# Side-chain replacements in a nanobody against a Campylobacter phage tail assembly protein

A phenylalanine sits in a loop just beyond a helix of this Campylobacter phage tail assembly protein, offering a binder a broad, nonpolar ring. The binder here is a nanobody (VHH). All structures and outcomes below come from modelling, and none has been checked by experiment.

Target sequence: MKEKIIKLENGEELTMKVPTVRVLKNAKNRSDKDMEQTIYMIATLTNKQESEIEELDIKDFKALQDGIKDFLVEAGFLESDK

Starting nanobody: QVQLQESGGGSVQAGGSLKLSCAASGRTSSNYVMGWFRQAPGQDREFVATITRSGRTHYADSVKGRFTISRDNAKNTGYLQMNSLKPEDTAVYYCAAVFRSRSNAAVIDFYWGQGTQVTVSS

Predicted complex (target, then binder):
């Protein structure tokens, strides 16, 4: 799956692209802090500014973070959750 | 941190077979995904295959049906059986261990071996 739609609490739908190895590498180069890497990845994969991601409430941020996790599972880089 | 050491590379004629091994040491008690990537001269490093601790596999389309990834969790060792080798499989093959961040499931860390050369002559 190359893209997915993630629906926010207010009904807005964001299109998230599948992460590439380059995006993962660039996130590591931006920061050694997991939160900052996640913000960079979400912004890059949804074509948003990092400041827009920083303004999301926690539930919406988690939905986008879970979107990245699901892509990594589908690509074979993580175990599935139960 | 984890250290990875590949072995089993070499030269073989087209149609031949090779089996690569990857021994992991250090921080191996955590759940990690083991994988193989390859890099030909002038190319980016290319995904080949992964295997999770539970045994779920994923392959690049270019190697499906010809390559088989496996692992022995007790020995912290992974394997790549490469059959029906073609000249285009010539590359340095890198083992990878992929760890999930303890605090964030969307963050993964790759650890790489030093690589082993595979050369397939026509």
């Amino acid at each position: 799956m190359k893209e997915k739609i993630i629906k926010l609490e207010n009904g807005e739908e964001l299109t998230m692209k599948v992460p590439t190895v380059r995006v993962l590498k660039n996130a590591k180069n931006r920061s050694d802090k997991d939160m900052e890497q996640t913000i960079y990845m979400i912004a890059t994969l949804t074509n948003k500014q990092e400041s827009e991601i920083e303004e999301l409430d926690i539930k919406d941020f988690k939905a986008l973070q879970d979107g990245i996790k699901d892509f990594l599972v589908e690509a074979g880089f993580l175990e599935s959750d139960k | 941190q984890v250290q990875l050491q590949e072995s089993g590379g070499g030269s073989v004629q087209a149609g031949g077979s090779l089996k690569l091994s990857c021994a992991a040491s250090g921080r191996t008690s955590s759940n990690y995904v083991m994988g193989w990537f390859r890099q030909a001269p002038g190319q980016d490093r290319e995904f080949v295959a992964t295997i999770t601790r539970s045994g779920r596999t994923h392959y690049a389309d270019s190697v499906k049906g010809r390559f088989t990834i496996s692992r022995d969790n007790a020995k912290n060792t992974g394997y790549l059986q490469m059959n029906s080798l073609k000249p285009e499989d010539t590359a340095v093959y890198y083992c990878a261990a992929v760890f999930r961040s303890r605090s964030n499931a969307a963050v993964i860390d790759f650890y790489w071996g030093q690589g082993t050369q595979v050369t397939v002559s026509s």

Numbering runs sequentially along each chain, without an antibody scheme. That phenylalanine is target Phe77, initially surrounded by nanobody Val33, Phe37, Phe47, Thr50, Ile108 and Phe110. The nanobody's CDR2 loop follows the target from Val73 to Glu79, while CDR3 reaches the helices bearing Leu24, Lys28, Asp34 and Gln65.

Each variant is made from, and compared with, the working design, meaning the best so far. Replacements are always in the nanobody.

## Variant 1: Phe110→Trp

Phe110→Trp in CDR3 gives a predicted loss. The phenylalanine lies against target Leu24 and Phe77. Tryptophan keeps the aromatic character but needs more room, which this version of the interface may not provide. The variant cannot be placed reliably on the target, and Phe110 stays.

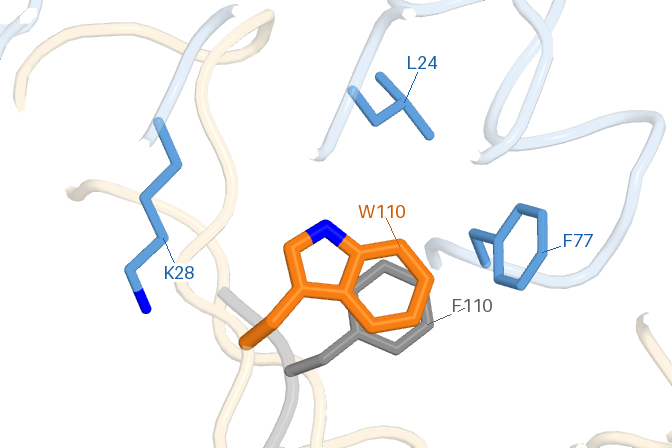
Phe110→Trp beside target Leu24, Lys28 and Phe77, with the old side chain gray, the new one orange and target residues blue. Each close-up shows one of several predicted models, with close polar atoms joined by dashes; the text follows the consensus of the predictions, so the two can differ.

## Variant 2: Thr52→Tyr and Ser101→His

Together, Thr52→Tyr and Ser101→His bring a predicted loss. CDR2's Thr52 touches and hydrogen-bonds to target Glu79, and CDR3's Ser101 hydrogen-bonds to target Asp34. Bulky rings may fail to reproduce these short-range bonds, but the binding geometry is uncertain and neither replacement is isolated. Both are dropped.

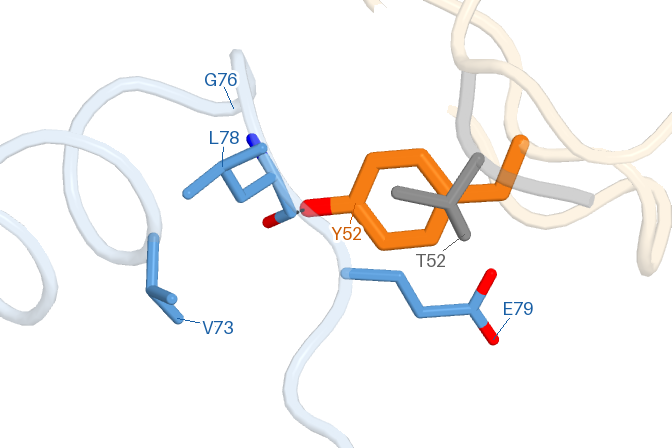
Thr52→Tyr near target Val73, Gly76, Leu78 and Glu79.

## Variant 3: Arg53→Pro and Arg56→Lys

Arg53→Pro with Arg56→Lys, both in CDR2, leaves the prediction essentially level. Position 53 only grazes target Glu79 with either residue. Arg56 hydrogen-bonds to the backbone of target Val73 and Leu78, whereas lysine, with its smaller charged group, finds no lasting partner. Those bonds may be dispensable, or proline may compensate. The working design is unchanged.

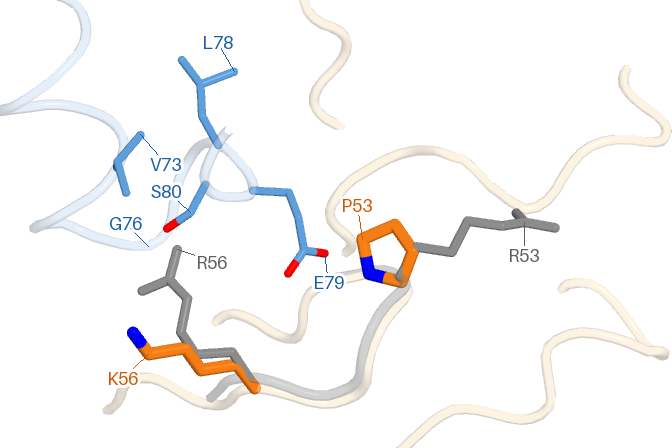
Arg53→Pro and Arg56→Lys near target Val73, Gly76 and Leu78 to Ser80.

## Variant 4: Thr52→Ser

A predicted loss follows Thr52→Ser. Serine retains the hydroxyl that could bond to target Glu79 but lacks threonine's methyl group. No dependable model of the complex emerges, so we can only infer that the methyl helps fill space or orient the hydroxyl. Thr52 remains.

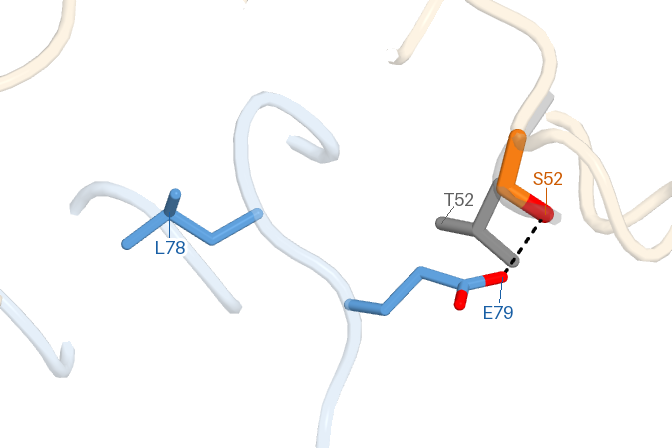
Thr52→Ser beside target Leu78 and Glu79.

## Variant 5: His58→Asp

His58→Asp in CDR2 is a predicted loss. The histidine ring rests on target Ala75 and Gly76, where minimal side chains leave the backbone accessible. Aspartate covers less surface and could bring negative charge near target Glu74. Either might matter, though the variant's position is unresolved. Histidine is kept.

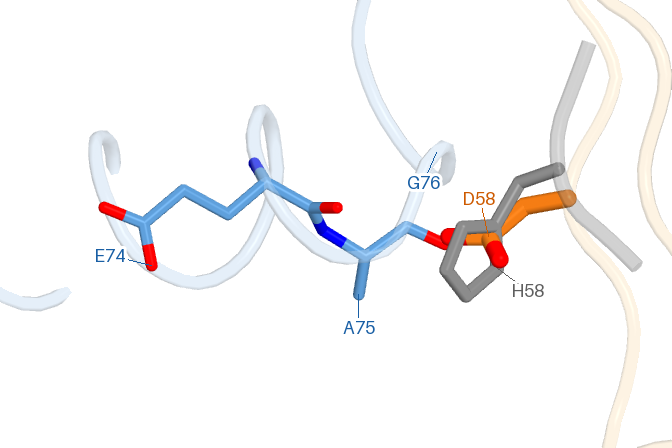
His58→Asp next to target Glu74, Ala75 and Gly76.

## Variant 6: Val98→Tyr and Arg100→Gly

The CDR3 pair Val98→Tyr and Arg100→Gly produces a predicted loss. Val98 only brushes target Phe77, while Arg100 leans against target Leu78. Tyrosine could crowd the former, and glycine removes the side chain that meets the latter. Without a trustworthy structure these explanations cannot be separated, and neither replacement is retained.

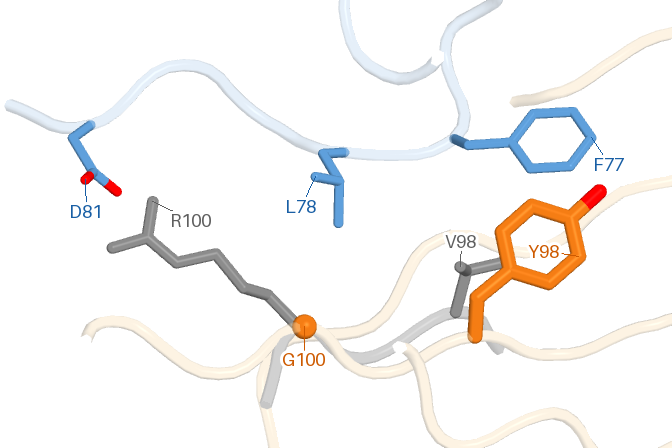
Val98→Tyr and Arg100→Gly near target Phe77, Leu78 and Asp81.

## Variant 7: Arg56→Lys and Ala106→Ile

Combining Arg56→Lys with Ala106→Ile results in a predicted loss. Arg56 bonds to the target backbone, and CDR3's Ala106 nestles against target Gln65 and Ile68; where their substitutes sit is unclear. Because lysine was tolerated in variant 3, suspicion falls on the branched isoleucine crowding the helix, although that variant also carried Pro53. The pair is discarded.

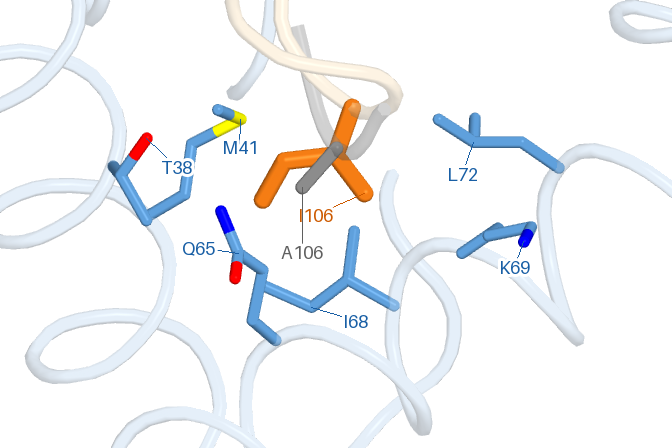
Ala106→Ile among target Thr38, Met41, Gln65, Ile68, Lys69 and Leu72.

## Variant 8: Ser103→Arg and Ile108→Tyr

For Ser103→Arg with Ile108→Tyr, both in CDR3, the result is a predicted loss. Ser103 hydrogen-bonds to target Asp34. Ile108 fits among target Leu24, Leu72, Phe77 and Leu78, and its backbone bonds to target Lys28. Tyrosine's hydroxyl may suit those nonpolar surroundings poorly, or arginine may be too long to stand in for serine. The model settles on no clear arrangement, and both originals stay.

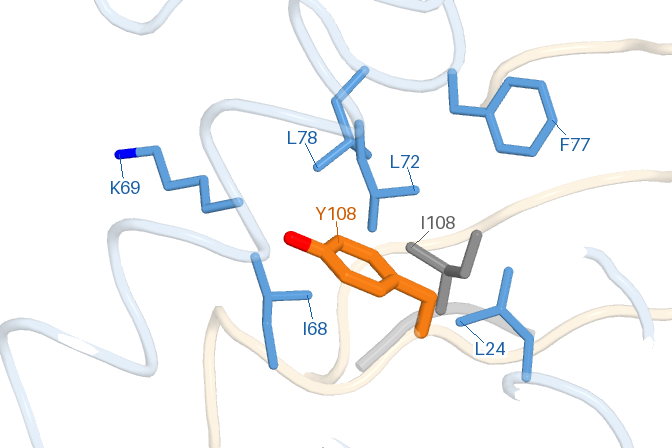
Ile108→Tyr among target Leu24, Ile68, Lys69, Leu72, Phe77 and Leu78.

## Variant 9: Val33→Thr and Ala106→Gly

Val33→Thr with Ala106→Gly yields a predicted gain. In CDR1, valine touches target Phe77 and Leu78; the similarly shaped threonine keeps the Phe77 contact and adds a hydrogen bond to its backbone. Gly106 exchanges alanine's contacts with target Gln65 and Ile68 for a backbone hydrogen bond to Gln65, perhaps because the loop can now approach differently.

Nanobody Asn104 gives up its contact with target Asp34 and its side-chain bonds to Thr38 and Gln65, reaching Gln65 through its backbone instead. Nanobody Arg100 gains contact with target Asp81 and a bond to the Glu79 backbone. Both replacements enter the working design, sharing the credit.

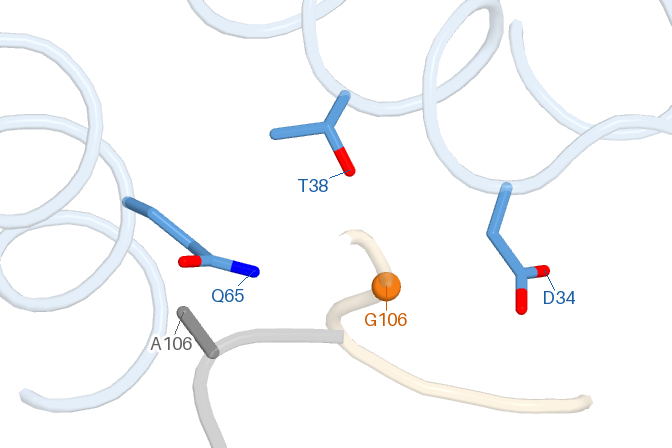
Ala106→Gly near target Asp34, Thr38 and Gln65, with the old binder laid onto the new pose.

## Variant 10: Thr33→Val

Reverting with Thr33→Val causes a predicted loss. Valine cannot make threonine's hydrogen bond to the target Phe77 backbone, a plausible cost in this setting, though the new complex is poorly defined. Gly106 alone therefore does not reproduce the previous gain, and Thr33 stays in the working design.

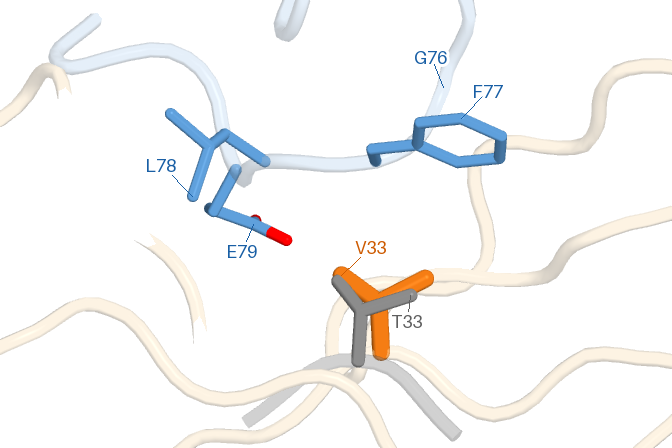
Thr33→Val beside target Gly76, Phe77, Leu78 and Glu79.

## Variant 11: Ile108→Phe

Ile108→Phe makes no appreciable difference to the prediction. Isoleucine now contacts target Leu24, Leu72 and Leu78. Phenylalanine keeps Leu24 and Leu72 but trades Leu78 for Met41, apparently an even exchange of nonpolar surfaces. The working design keeps Ile108.

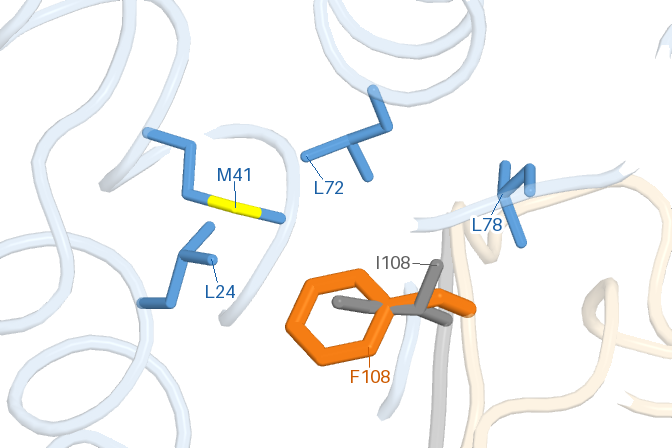
Ile108→Phe among target Leu24, Met41, Leu72 and Leu78.

## Variant 12: Thr33→Val and Ser101→Asp

Pairing Thr33→Val with Ser101→Asp leads to a predicted loss. The bond to the target Phe77 backbone is again forfeited. Ser101 now only skims target Asp34, but aspartate could introduce repulsion there. The placement is unreliable, and since Val33 alone already loses, aspartate's share is unknown. Neither is adopted.

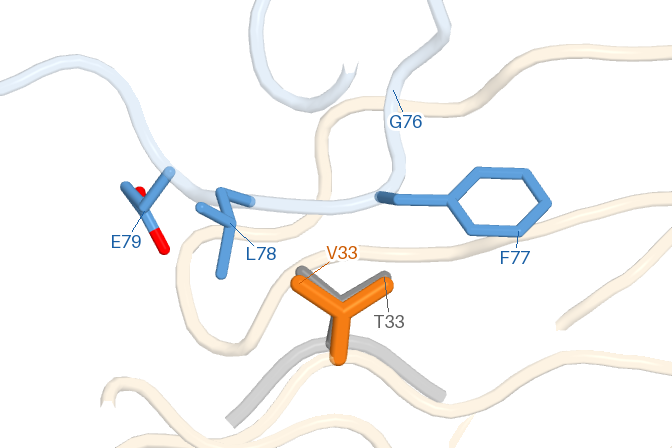
Thr33→Val next to the target loop from Gly76 to Glu79.

## Variant 13: Thr33→Val and Phe110→Trp

With Thr33→Val and Phe110→Trp comes a predicted gain. Valine surrenders the backbone bond but touches target Phe77, Leu78 and Glu79. Tryptophan retains phenylalanine's contacts with target Leu24 and Phe77 and extends to Lys28, whose long side chain can lie along a ring. This comes despite nanobody Thr52 and Ser54 losing their bonds to target Glu79, Thr50 leaving target Phe77, and Arg100 nearing the like-charged target Lys69.

This sequence differs from variant 10 only by Trp110, and from variant 1 only by Gly106. The two therefore seem to cooperate, perhaps because glycine lets CDR3 accommodate the larger ring. The working design now carries Val33, Gly106 and Trp110.

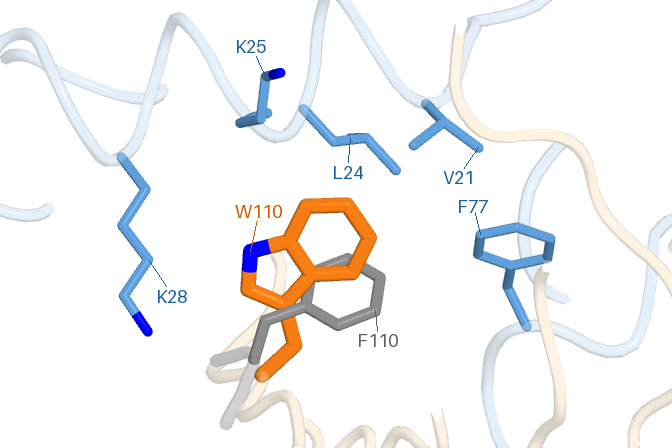
Phe110→Trp near target Val21, Leu24, Lys25, Lys28 and Phe77.

## Variant 14: Thr50→Ala and Ser103→Tyr

Thr50→Ala plus Ser103→Tyr incurs a large predicted loss. CDR2's Thr50 hydrogen-bonds to the backbone of target Gly76, and Ser103 to target Asp34. Alanine has no hydroxyl, and tyrosine holds its own much farther out. Both bonds may be lost, but no reliable structure shows which matters more. Thr50 and Ser103 remain.

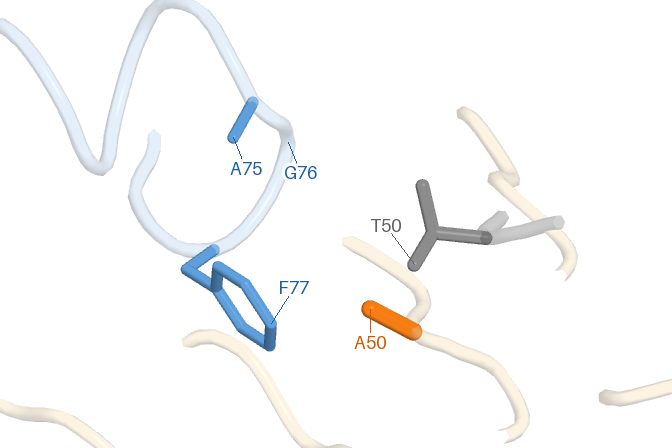
Thr50→Ala beside target Ala75, Gly76 and Phe77.

## Variant 15: Gly106→Val and Ile108→Leu

A large predicted loss accompanies Gly106→Val with Ile108→Leu. Glycine's backbone bonds to target Gln65, and Ile108 touches target Leu24 and Leu78. Valine adds bulk and restricts the backbone, while leucine merely moves a branch. That makes valine the likelier cause, although the variant's fit is undetermined and neither is tested alone. Both are set aside.

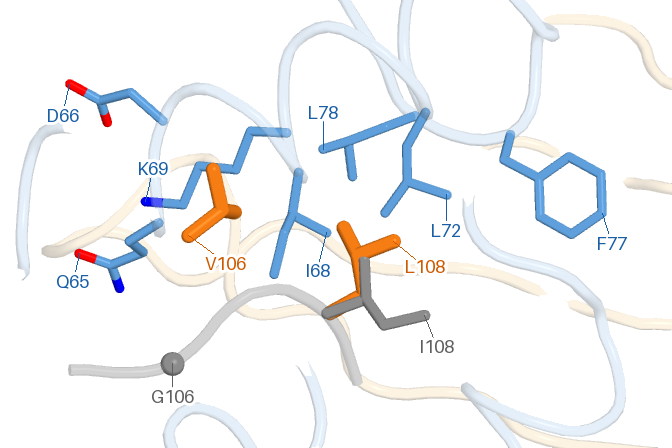
Gly106→Val and Ile108→Leu near target Gln65, Ile68, Leu72, Phe77 and Leu78, with the variant laid onto the earlier design's pose.

## Variant 16: Arg100→Val

On its own, Arg100→Val gives a large predicted loss. Arginine lies along target Leu78 and Asp81, forms a salt bridge with Asp81 and bonds to the Glu79 backbone. Short, uncharged valine cannot supply these polar interactions, and its complex is ill defined. They evidently outweigh any repulsion from target Lys69, so Arg100 stays.

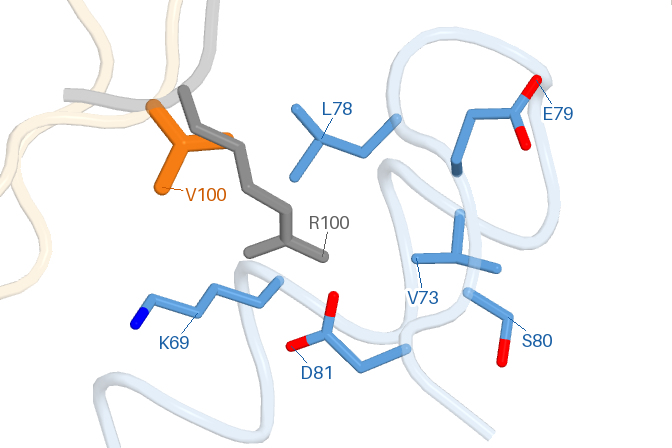
Arg100→Val near target Lys69, Val73 and Leu78 to Asp81.

## Variant 17: Ile108→Phe

Ile108→Phe delivers a large predicted gain. Where isoleucine meets target Leu24 and Leu78, phenylalanine meets Leu24, Lys28 and Met41, and its backbone hydrogen-bonds to Lys28. Nanobody Asp109 gains a salt bridge with that lysine, and His58 bonds to the backbone of target Glu74.

The same replacement was neutral in variant 11, when the nanobody had Thr33 and Phe110. One reading is that Phe108 and Trp110 jointly seat CDR3 around target Lys28, though Val33 may also contribute. Phe108 joins the working design.

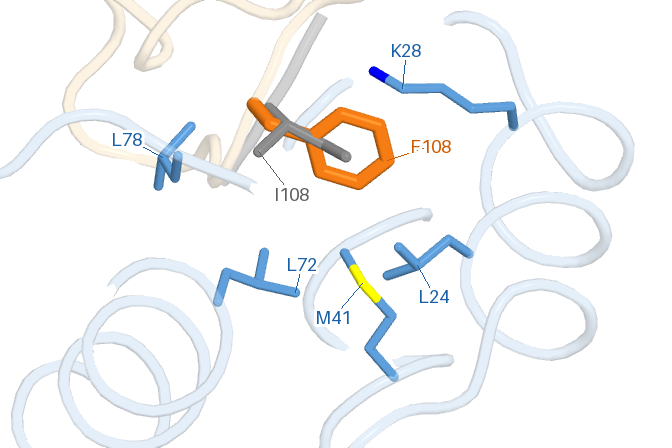
Ile108→Phe among target Leu24, Lys28, Met41, Leu72 and Leu78.

## Variant 18: Thr52→Lys and Gly106→Asn

Thr52→Lys and Gly106→Asn together mean a large predicted loss. Thr52 rests against target Glu79, and Gly106 keeps its backbone bond to target Gln65. Lysine complements the glutamate's charge but may be too long, while asparagine could crowd the helix. With no credible arrangement to inspect, the cause remains open. Neither is kept.

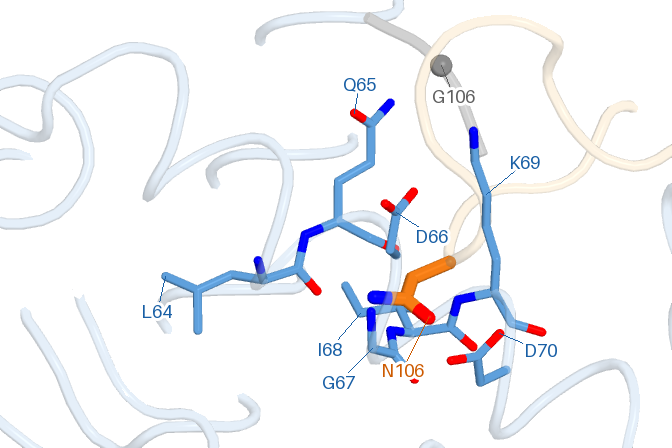
Gly106→Asn beside target Leu64 to Asp70, with the variant laid onto the earlier design's pose.

## The final design

The best design is variant 17, a large predicted gain over the start with a confidently modelled interface. Its net replacements are Ala106→Gly, Ile108→Phe and Phe110→Trp.

Final nanobody: QVQLQESGGGSVQAGGSLKLSCAASGRTSSNYVMGWFRQAPGQDREFVATITRSGRTHYADSVKGRFTISRDNAKNTGYLQMNSLKPEDTAVYYCAAVFRSRSNAGVFDWYWGQGTQVTVSS

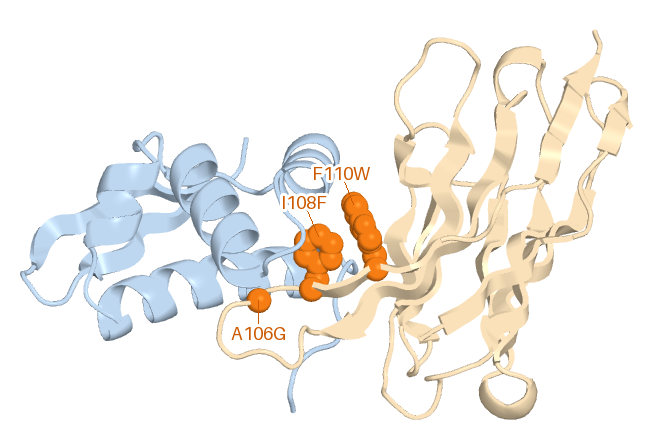
The final complex, with the target pale blue, the nanobody pale orange and side chains that differ from the start as orange spheres.

## What this target wants

The predictions favor aromatic side chains at nanobody positions 108 and 110: phenylalanine against target Leu24, Lys28 and Met41, and tryptophan against Leu24, Lys25 and Lys28, with Asp109 pairing with Lys28. These preferences depend on context, since both rings help only in designs with glycine at 106, whose backbone bonds to target Gln65.

Along the target loop, the models favor nonpolar cover for Phe77, provided by nanobody Val33, Phe37 and Val98, and a long, positive Arg100 reaching target Asp81. Threonine at 52 and histidine at 58 each outperform the single replacement tested alone there. The small hydroxyl residues Thr50 and Ser103, bonded to target Gly76 and Asp34, also look worth preserving, though the evidence comes from paired replacements.

The predictions argue against shortening Arg100, placing an acid at 58 or trimming Thr52 to serine. Less directly, they discourage bulky side chains at 52, 103 and 106. Above all, they favor judging each side chain together with its neighbors, because a replacement that fails in one design can help in another.